Designing a minibinder against a putative glutathione S-transferase

The target is a putative glutathione S-transferase, possibly a single domain of it.

Target sequence: MVDFPPKQKAPEYLEINPIGSLPFFIDGDTRINESAAILEYLAAKYDAGGLRATPDEADFGQWLNWIHFGEASLTTPLATVFRYAMGLPKEQRLPQVAEDYAAFFFDRLQAVERAVSEREYLCGRFTLADISVGYALYLANFLRLGKRFPPAVSAYFERLQQRPAFAAAANHGMPQP

Starting minibinder: MIYSVIFKDKDGKLRIKKVDAKNLLEAVDEVKEEADPKNKKGNFIKIGPLKDDNIKIKGIEELLFFVIKSIEL

Here is the predicted structure of the unmutated complex.
Amino acid sequence: MVDFPPKQKAPEYLEINPIGSLPFFIDGDTRINESAAILEYLAAKYDAGGLRATPDEADFGQWLNWIHFGEASLTTPLATVFRYAMGLPKEQRLPQVAEDYAAFFFDRLQAVERAVSEREYLCGRFTLADISVGYALYLANFLRLGKRFPPAVSAYFERLQQRPAFAAAANHGMPQP
Amino acid sequence: MIYSVIFKDKDGKLRIKKVDAKNLLEAVDEVKEEADPKNKKGNFIKIGPLKDDNIKIKGIEELLFFVIKSIEL
Repeated sequence: MVDFPPKQKAPEYLEINPIGSLPFFIDGDTRINESAAILEYLAAKYDAGGLRATPDEADFGQWLNWIHFGEASLTTPLATVFRYAMGLPKEQRLPQVAEDYAAFFFDRLQAVERAVSEREYLCGRFTLADISVGYALYLANFLRLGKRFPPAVSAYFERLQQRPAFAAAANHGMPQP
Repeated sequence: MIYSVIFKDKDGKLRIKKVDAKNLLEAVDEVKEEADPKNKKGNFIKIGPLKDDNIKIKGIEELLFFVIKSIEL
């Protein structure tokens, strides 16, 4: 048996998911590897409402944008920080690369600071946007960047951490980043 | 291989169960007796270690946090 990361390249797993990424989601014939797409799929199928904006809502476009922003503009730079600060063998680490991408993350984070200075949640209520961006904040905090959060982001992250669902996921089966 | 199978149990609650199985079909079969028989399949796989072997999910928000926190760096 082969353990997961860094062993997620096991031949048995690659037969299921050729890119070897996590998460990977299967529902009958549907196969999805992008976490934002998985969130959207599950919310659309199993949420009674509220986590998705509908096309008629004023915030629909911003909601879509925040979901993708969380992954593309926040989480992705942080994955590079992790890789070069702690993921690679010590001799292969590149602290300057990690520092550069941390700066990239904080530059993008200013958009979140502005948004949550005026609103409790990114779209005025808790949605998938907050799950996507909230994960990026969780990851940044794991990487020891949380003490550098600007004030509104820091307060927003504390609100997210106080949600029972956030705490439950952390306690019962959350994979290690 | 270890599979994390997400299914609705007979009480209608979402569960995540860690299953060591040869393939996807065998992993789904392992949870079949606990699953709601009206559910098409216990059709969600997140591959990765779990802290607990059997977890009741109280709602969709908790499930979504599980999913996104499984991102591998």

Every structure here is modeled, and every verdict on binding is a prediction drawn from those models, not a measurement.

We begin with Asn43Tyr, in the binder's third strand, and predicted binding is essentially unchanged. The asparagine only grazes target Ile26 and Asp27, while the longer tyrosine rests against Asp27 and Tyr46 and hydrogen-bonds to the latter. These added contacts bring no clear gain, so the starting design remains the current lead.

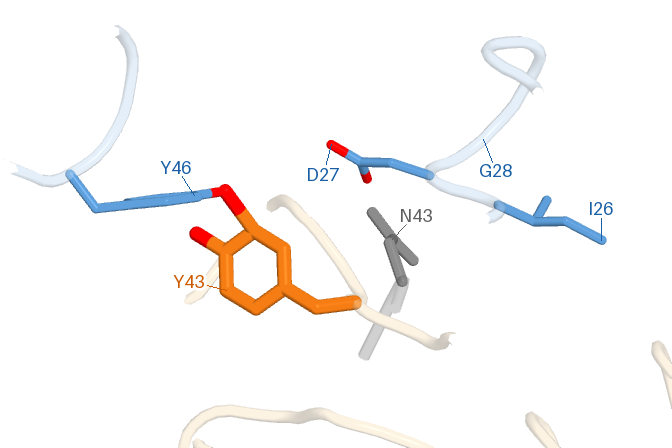
Asn43Tyr near target Ile26, Asp27 and Tyr46, with the old side chain in gray, the new one in orange and target residues in blue. Only one of the repeated predictions is pictured each time, with dashes for its possible hydrogen bonds; the text counts only contacts that most of the models share.

Pro49Arg, in a binder loop, ranks about level with the current lead. Proline lies against target Phe4, and arginine trades that nonpolar contact for a salt bridge to target Asp3. Hydrogen bonds appear elsewhere, but binder Val67 and Leu73 lose some packing. The gains and losses may cancel, and we keep the proline.

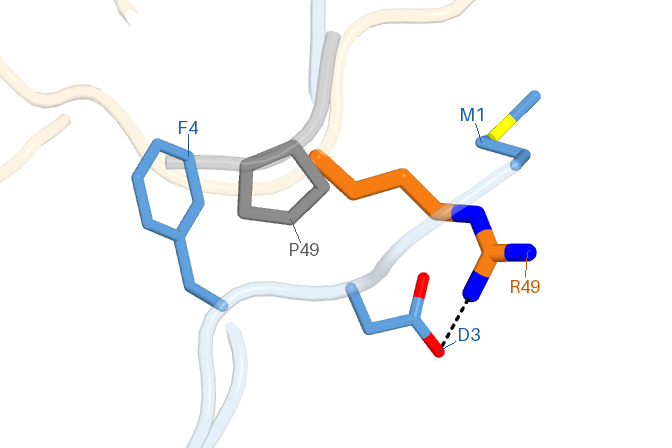
Pro49Arg beside target Met1, Asp3 and Phe4.

The next variant is Ile47Val + Ile68Val, and the predicted effect is neutral. Ile47, in the third strand, has no consistent partner, whereas Ile68, in the second helix, sits among target Leu39, Ile131, Ser132 and Tyr135. The variant cannot be placed on the target with confidence, so we cannot say what the smaller valines touch. Neither is kept.

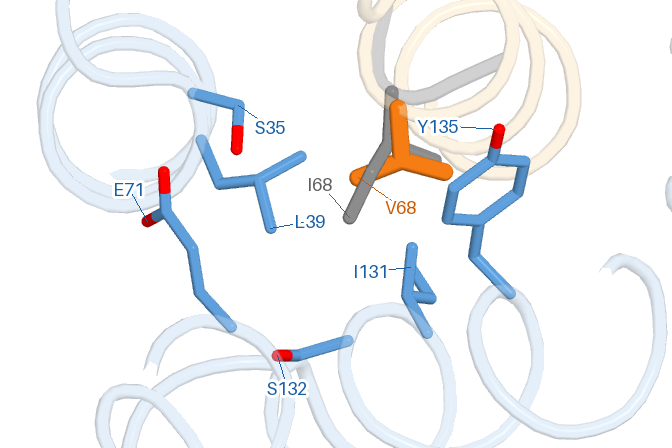
Ile68Val with target Leu39, Ile131, Ser132 and Tyr135.

With Lys46Ile, in the third strand, predicted binding is stronger. Lysine merely brushes target Phe24, while isoleucine packs against Phe25. Its binder neighbors engage too: Ile45 and Ile47 form backbone hydrogen bonds with target Ile26 and Phe24, and Ile47 meets Leu22. A nonpolar side chain that branches close to the backbone favors strand geometry, and probably helps this strand pair with the target's. This variant becomes the current lead.

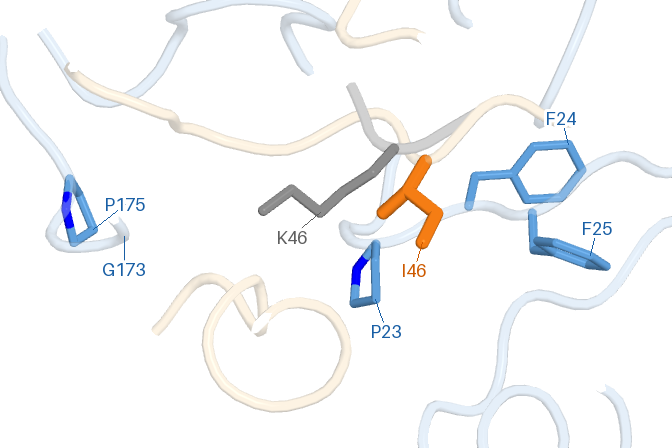
Lys46Ile beside target Pro23, Phe24 and Phe25.

Tyr3Phe + Lys69Met comes out ahead in the prediction. In the first strand, phenylalanine settles against target Ile16, which tyrosine hardly reached. In the second helix, methionine gives up the lysine's hydrogen bonds to target Tyr138 and the backbone of Ala169 and Ala170. It still packs on those residues and Tyr135, and adds Phe166. Both mutations put less polar groups against hydrophobic surface, which may explain the gain, though we cannot divide the credit. Both are carried forward.

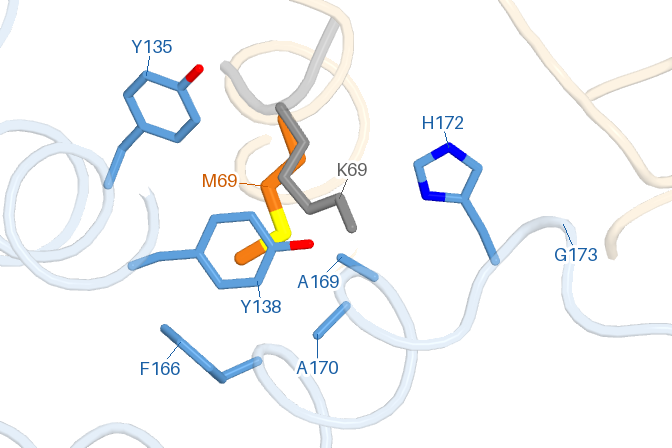
Lys69Met among target Tyr135, Tyr138, Phe166, Ala169 and Ala170.

Phe65Leu, in the second helix, is predicted to be tolerated, with no real change. The phenylalanine ring touches target Phe126, Ile131, Ala165 and Phe166, and leucine reaches all but Phe126. Binder Phe66 and Val67 also shed some packing. A branched hydrophobic residue seems able to stand in for the ring, but without a benefit the current lead keeps Phe65.

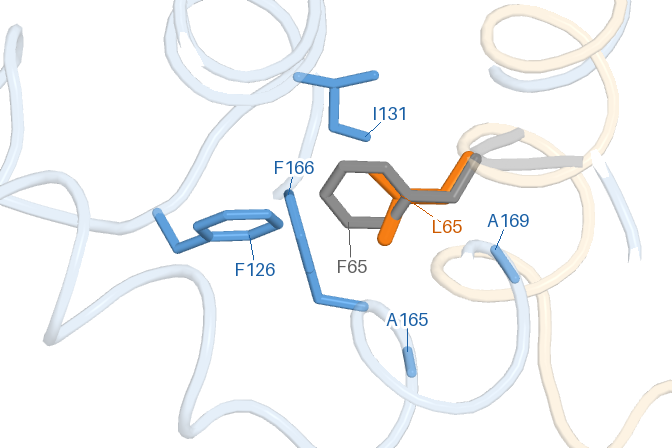
Phe65Leu with target Phe126, Ile131, Ala165 and Phe166.

For Glu62Tyr, near the start of the same helix, the predicted effect is negative. Glutamate lies against target Ala165 and Ala168, and tyrosine extends that contact to Ala169 and His172. Meanwhile, binder Met1 and Phe44 lose packing elsewhere. Those losses or the missing charge may be responsible. Touching more of the target locally is evidently not enough, and Glu62 stays.

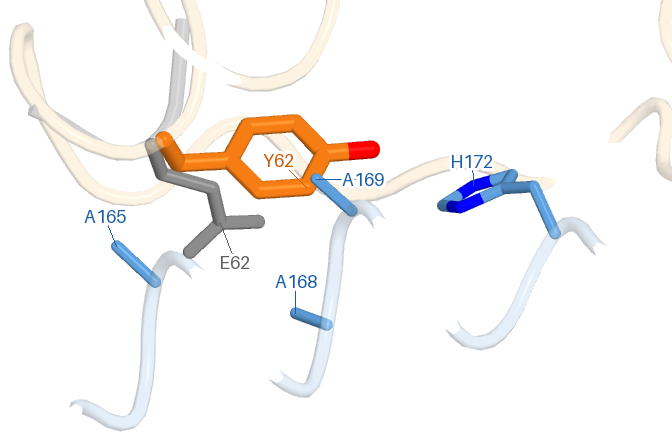
Glu62Tyr against target Ala165, Ala168, Ala169 and His172.

One position earlier, Glu61Trp ranks far lower than the current lead. This glutamate packs on target Phe126 and Ala165 and forms a salt bridge with Arg163. The model finds no reliable placement for the variant, so we can only infer the cause: tryptophan cannot pair charges with the arginine, and its bulky rings may not fit. We keep the glutamate.

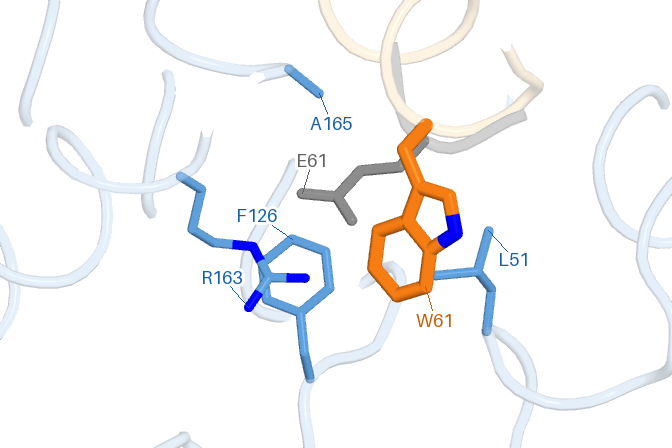
Glu61Trp near target Phe126, Arg163 and Ala165.

Now take Ala21Ser, in the loop before the binder's first helix. Predicted binding is much stronger. Alanine has no lasting contact, and serine only skims target Ala10 and Glu12, which hardly accounts for so large a change. The surroundings rearrange, however. Binder Phe3 now packs on target Tyr13 and Leu22, binder Leu24 gains Tyr13, and binder Met1 leaves Glu12, Tyr13 and Ile16. Serine may act indirectly, by favoring a different seating of the binder. This is our new current lead.

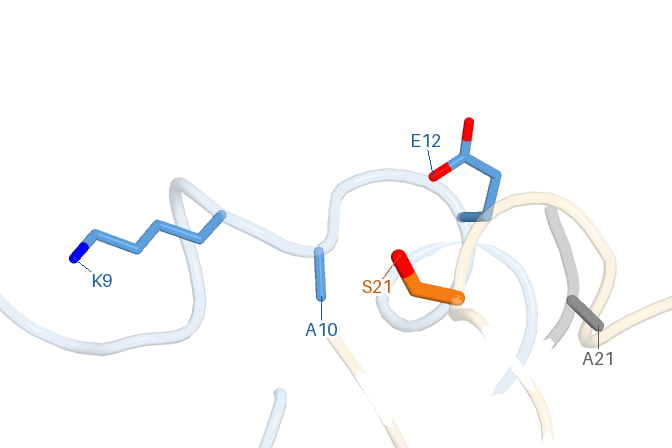
Ala21Ser near target Lys9, Ala10 and Glu12, with the old binder laid onto the new pose.

Leu25Phe + Leu63Ile falls far behind in the prediction. In the first helix, phenylalanine touches target Ile16 just as leucine does, and in the second, either residue at position 63 barely reaches target Leu42. The differences lie elsewhere. Despite new contacts in and near the third strand, binder Phe3 loses target Tyr13 and Leu22, and binder Phe44 loses its packing on Ile26. The larger ring or the less helix-friendly isoleucine could disturb the fit, but we cannot tell which. Both are dropped.

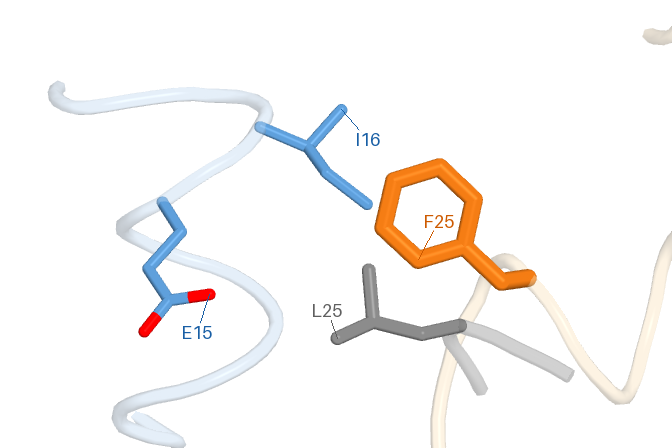
Leu25Phe beside target Glu15 and Ile16.

With Lys40Glu + Gly48Pro, the prediction hardly moves. Position 40 is in a loop and has no stable target contact with either charge. In the third strand, proline packs on target Leu22, which glycine only approached. Binder Ile46 and Leu63 gain some packing, while binder Lys51 loses its packing on target His172. With no net advantage, the current lead stands.

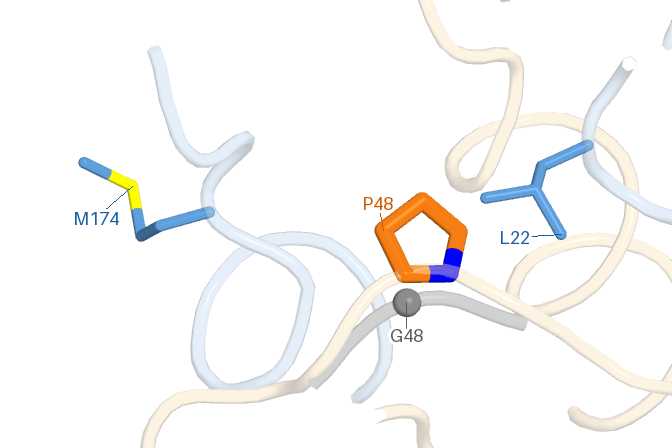
Gly48Pro with target Leu22 and Met174.

Back in the first strand, Phe3Lys is predicted to be severely damaging. Phenylalanine rests on target Tyr13 and Leu22. Lysine still touches Leu22, but leaves Tyr13 and hydrogen-bonds to Gln8. Binder Phe44 gains contacts, while binder Asn43 loses its hold on target Phe25, Asp27 and Tyr46. A flexible, charged chain is probably a poor substitute for a ring on this hydrophobic patch, and Phe3 is retained.

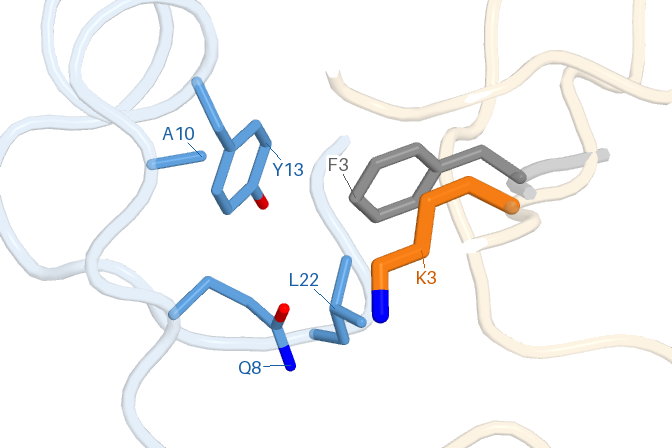
Phe3Lys among target Gln8, Tyr13 and Leu22.

Leu25His + Ile68Val leaves predicted binding about where it is. Histidine keeps the leucine's contact with target Ile16 and adds hydrogen bonds to Glu15 and the backbone of Glu12. Valine reaches the same target Leu39, Ile131 and Tyr135 as isoleucine. Both positions seem to have some latitude, although a gain at one could mask a loss at the other. Neither mutation is adopted.

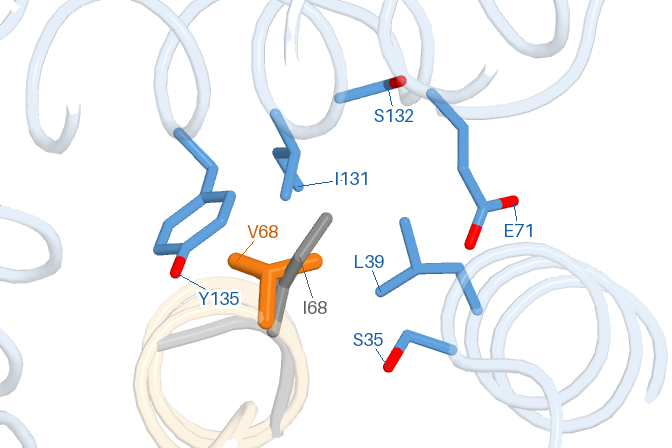
Ile68Val among target Leu39, Ile131 and Tyr135.

Next comes Ile46Val, for which predicted binding is much weaker. In the current lead, this strand sits differently than before: Ile46 itself makes the backbone hydrogen bond to target Phe24, and its side chain packs on Tyr13 and Ile16. Valine preserves the bond but loses both side-chain contacts, and binder Lys51 loses its packing on target His172. Valine also favors strands, so the position appears to need isoleucine's reach as well. Ile46 stays.

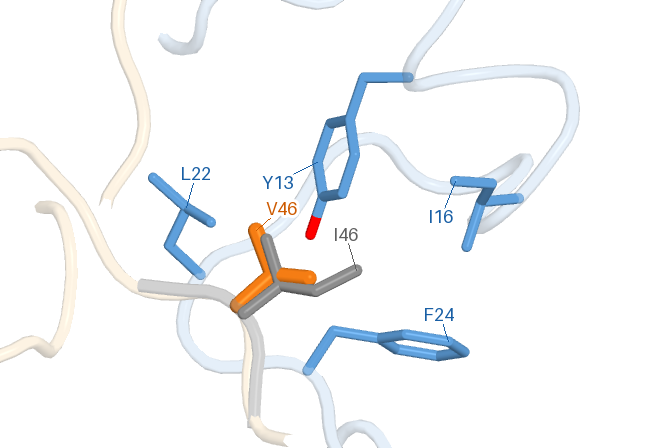
Ile46Val with target Tyr13, Ile16, Leu22 and Phe24.

In the same strand, Phe44Leu has a strongly negative predicted effect. Both residues make a backbone hydrogen bond with target Ile26, but only phenylalanine also packs against it. As at position 46, the backbone pairing survives while a side-chain contact disappears, suggesting that pairing alone is not sufficient. We keep Phe44.

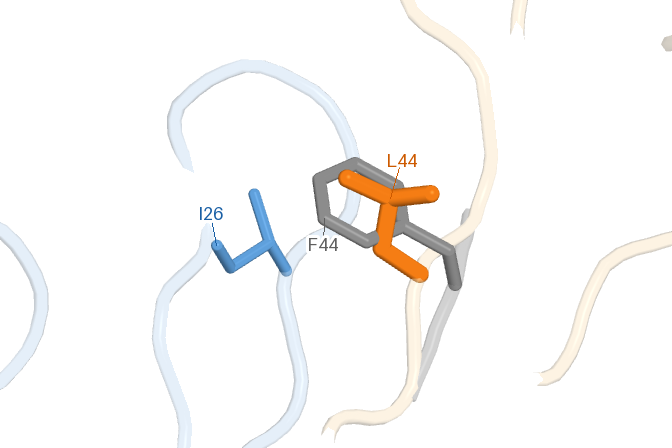
Phe44Leu beside target Ile26.

Glu62Gln ranks far lower in the prediction. Glutamine has nearly the shape of glutamate and touches the same target Ala165 and Ala168, and binder Val67 even gains target Pro23, so the contacts do not explain the drop. What glutamine shares with the earlier tyrosine is the absence of negative charge. That charge might stabilize the start of the binder's helix or complement target Arg163 from a distance. The current lead is unchanged.

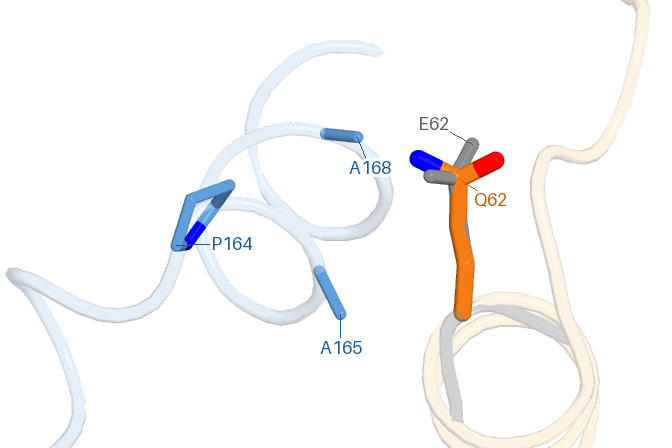
Glu62Gln near target Pro164, Ala165 and Ala168.

Phe65Met comes out far behind in the prediction and is not kept. Methionine holds on to target Ile131, Ala165 and Phe166 but loses Phe126. The tolerated leucine did the same in an earlier lead, so that loss alone is an unlikely explanation. Here, despite some gains, binder Asn43, Lys51 and Ile60 also lose packing. Perhaps the flexible, unbranched methionine seats the helix less firmly than a ring or a branched chain.

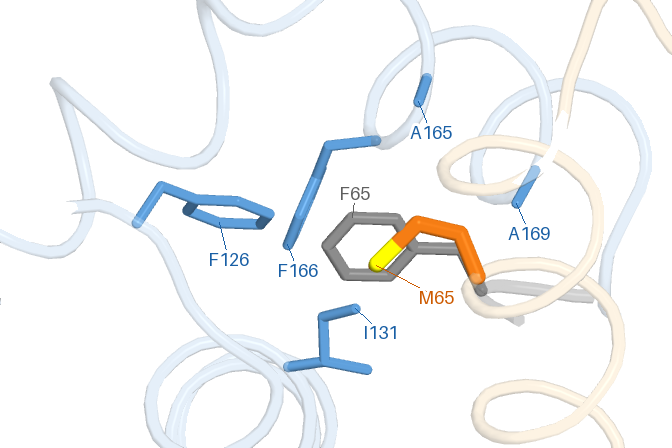
Phe65Met among target Phe126, Ile131, Ala165 and Phe166.

The best design overall carries Tyr3Phe + Ala21Ser + Lys46Ile + Lys69Met. Its predicted binding is much stronger than that of the starting design, and its interface is modeled with confidence.

Final minibinder: MIFSVIFKDKDGKLRIKKVDSKNLLEAVDEVKEEADPKNKKGNFIIIGPLKDDNIKIKGIEELLFFVIMSIEL

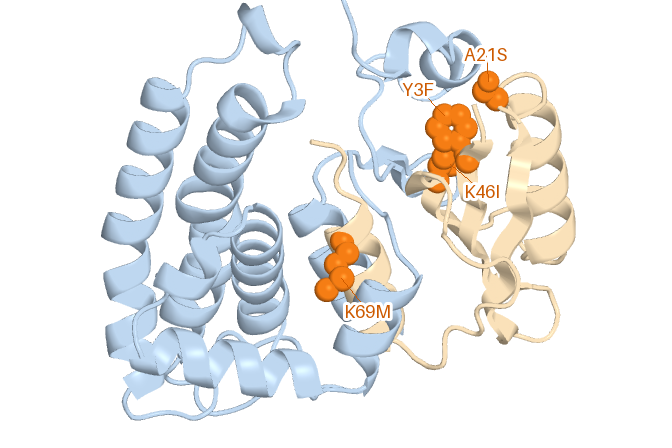
The whole final complex, with the target in pale blue, the binder in pale orange and the side chains that differ from the start as orange spheres.

So what does this target want? The predictions favor a binder strand that pairs with target Phe24 and Ile26 and supports that pairing with large hydrophobic side chains: Phe44 on target Ile26, and Ile46 on target Tyr13 and Ile16. Nearby, they favor an aromatic residue at binder position 3, against target Tyr13 and Leu22, and serine at position 21, whose benefit seems indirect.

They also favor a helix with a hydrophobic face. Binder Leu64, Phe65, Val67 and Ile68 cover the surface around target Leu39, Ile131, Tyr135 and Phe166, although positions 64 and 67 are untested. Position 65 accepts phenylalanine or leucine, and methionine at 69 is supported only together with Phe3. The start of this helix does best with glutamates at 61 and 62, the first paired with target Arg163.

The predictions argue against shortening the side chains at binder positions 44 and 46, removing either glutamate, placing lysine at 3 or methionine at 65, and combining Phe25 with Ile63. Extra polar contacts from positions 25, 43 and 49 bring no clear predicted gain, so the models favor preserving the hydrophobic fit and those acidic residues over adding such contacts.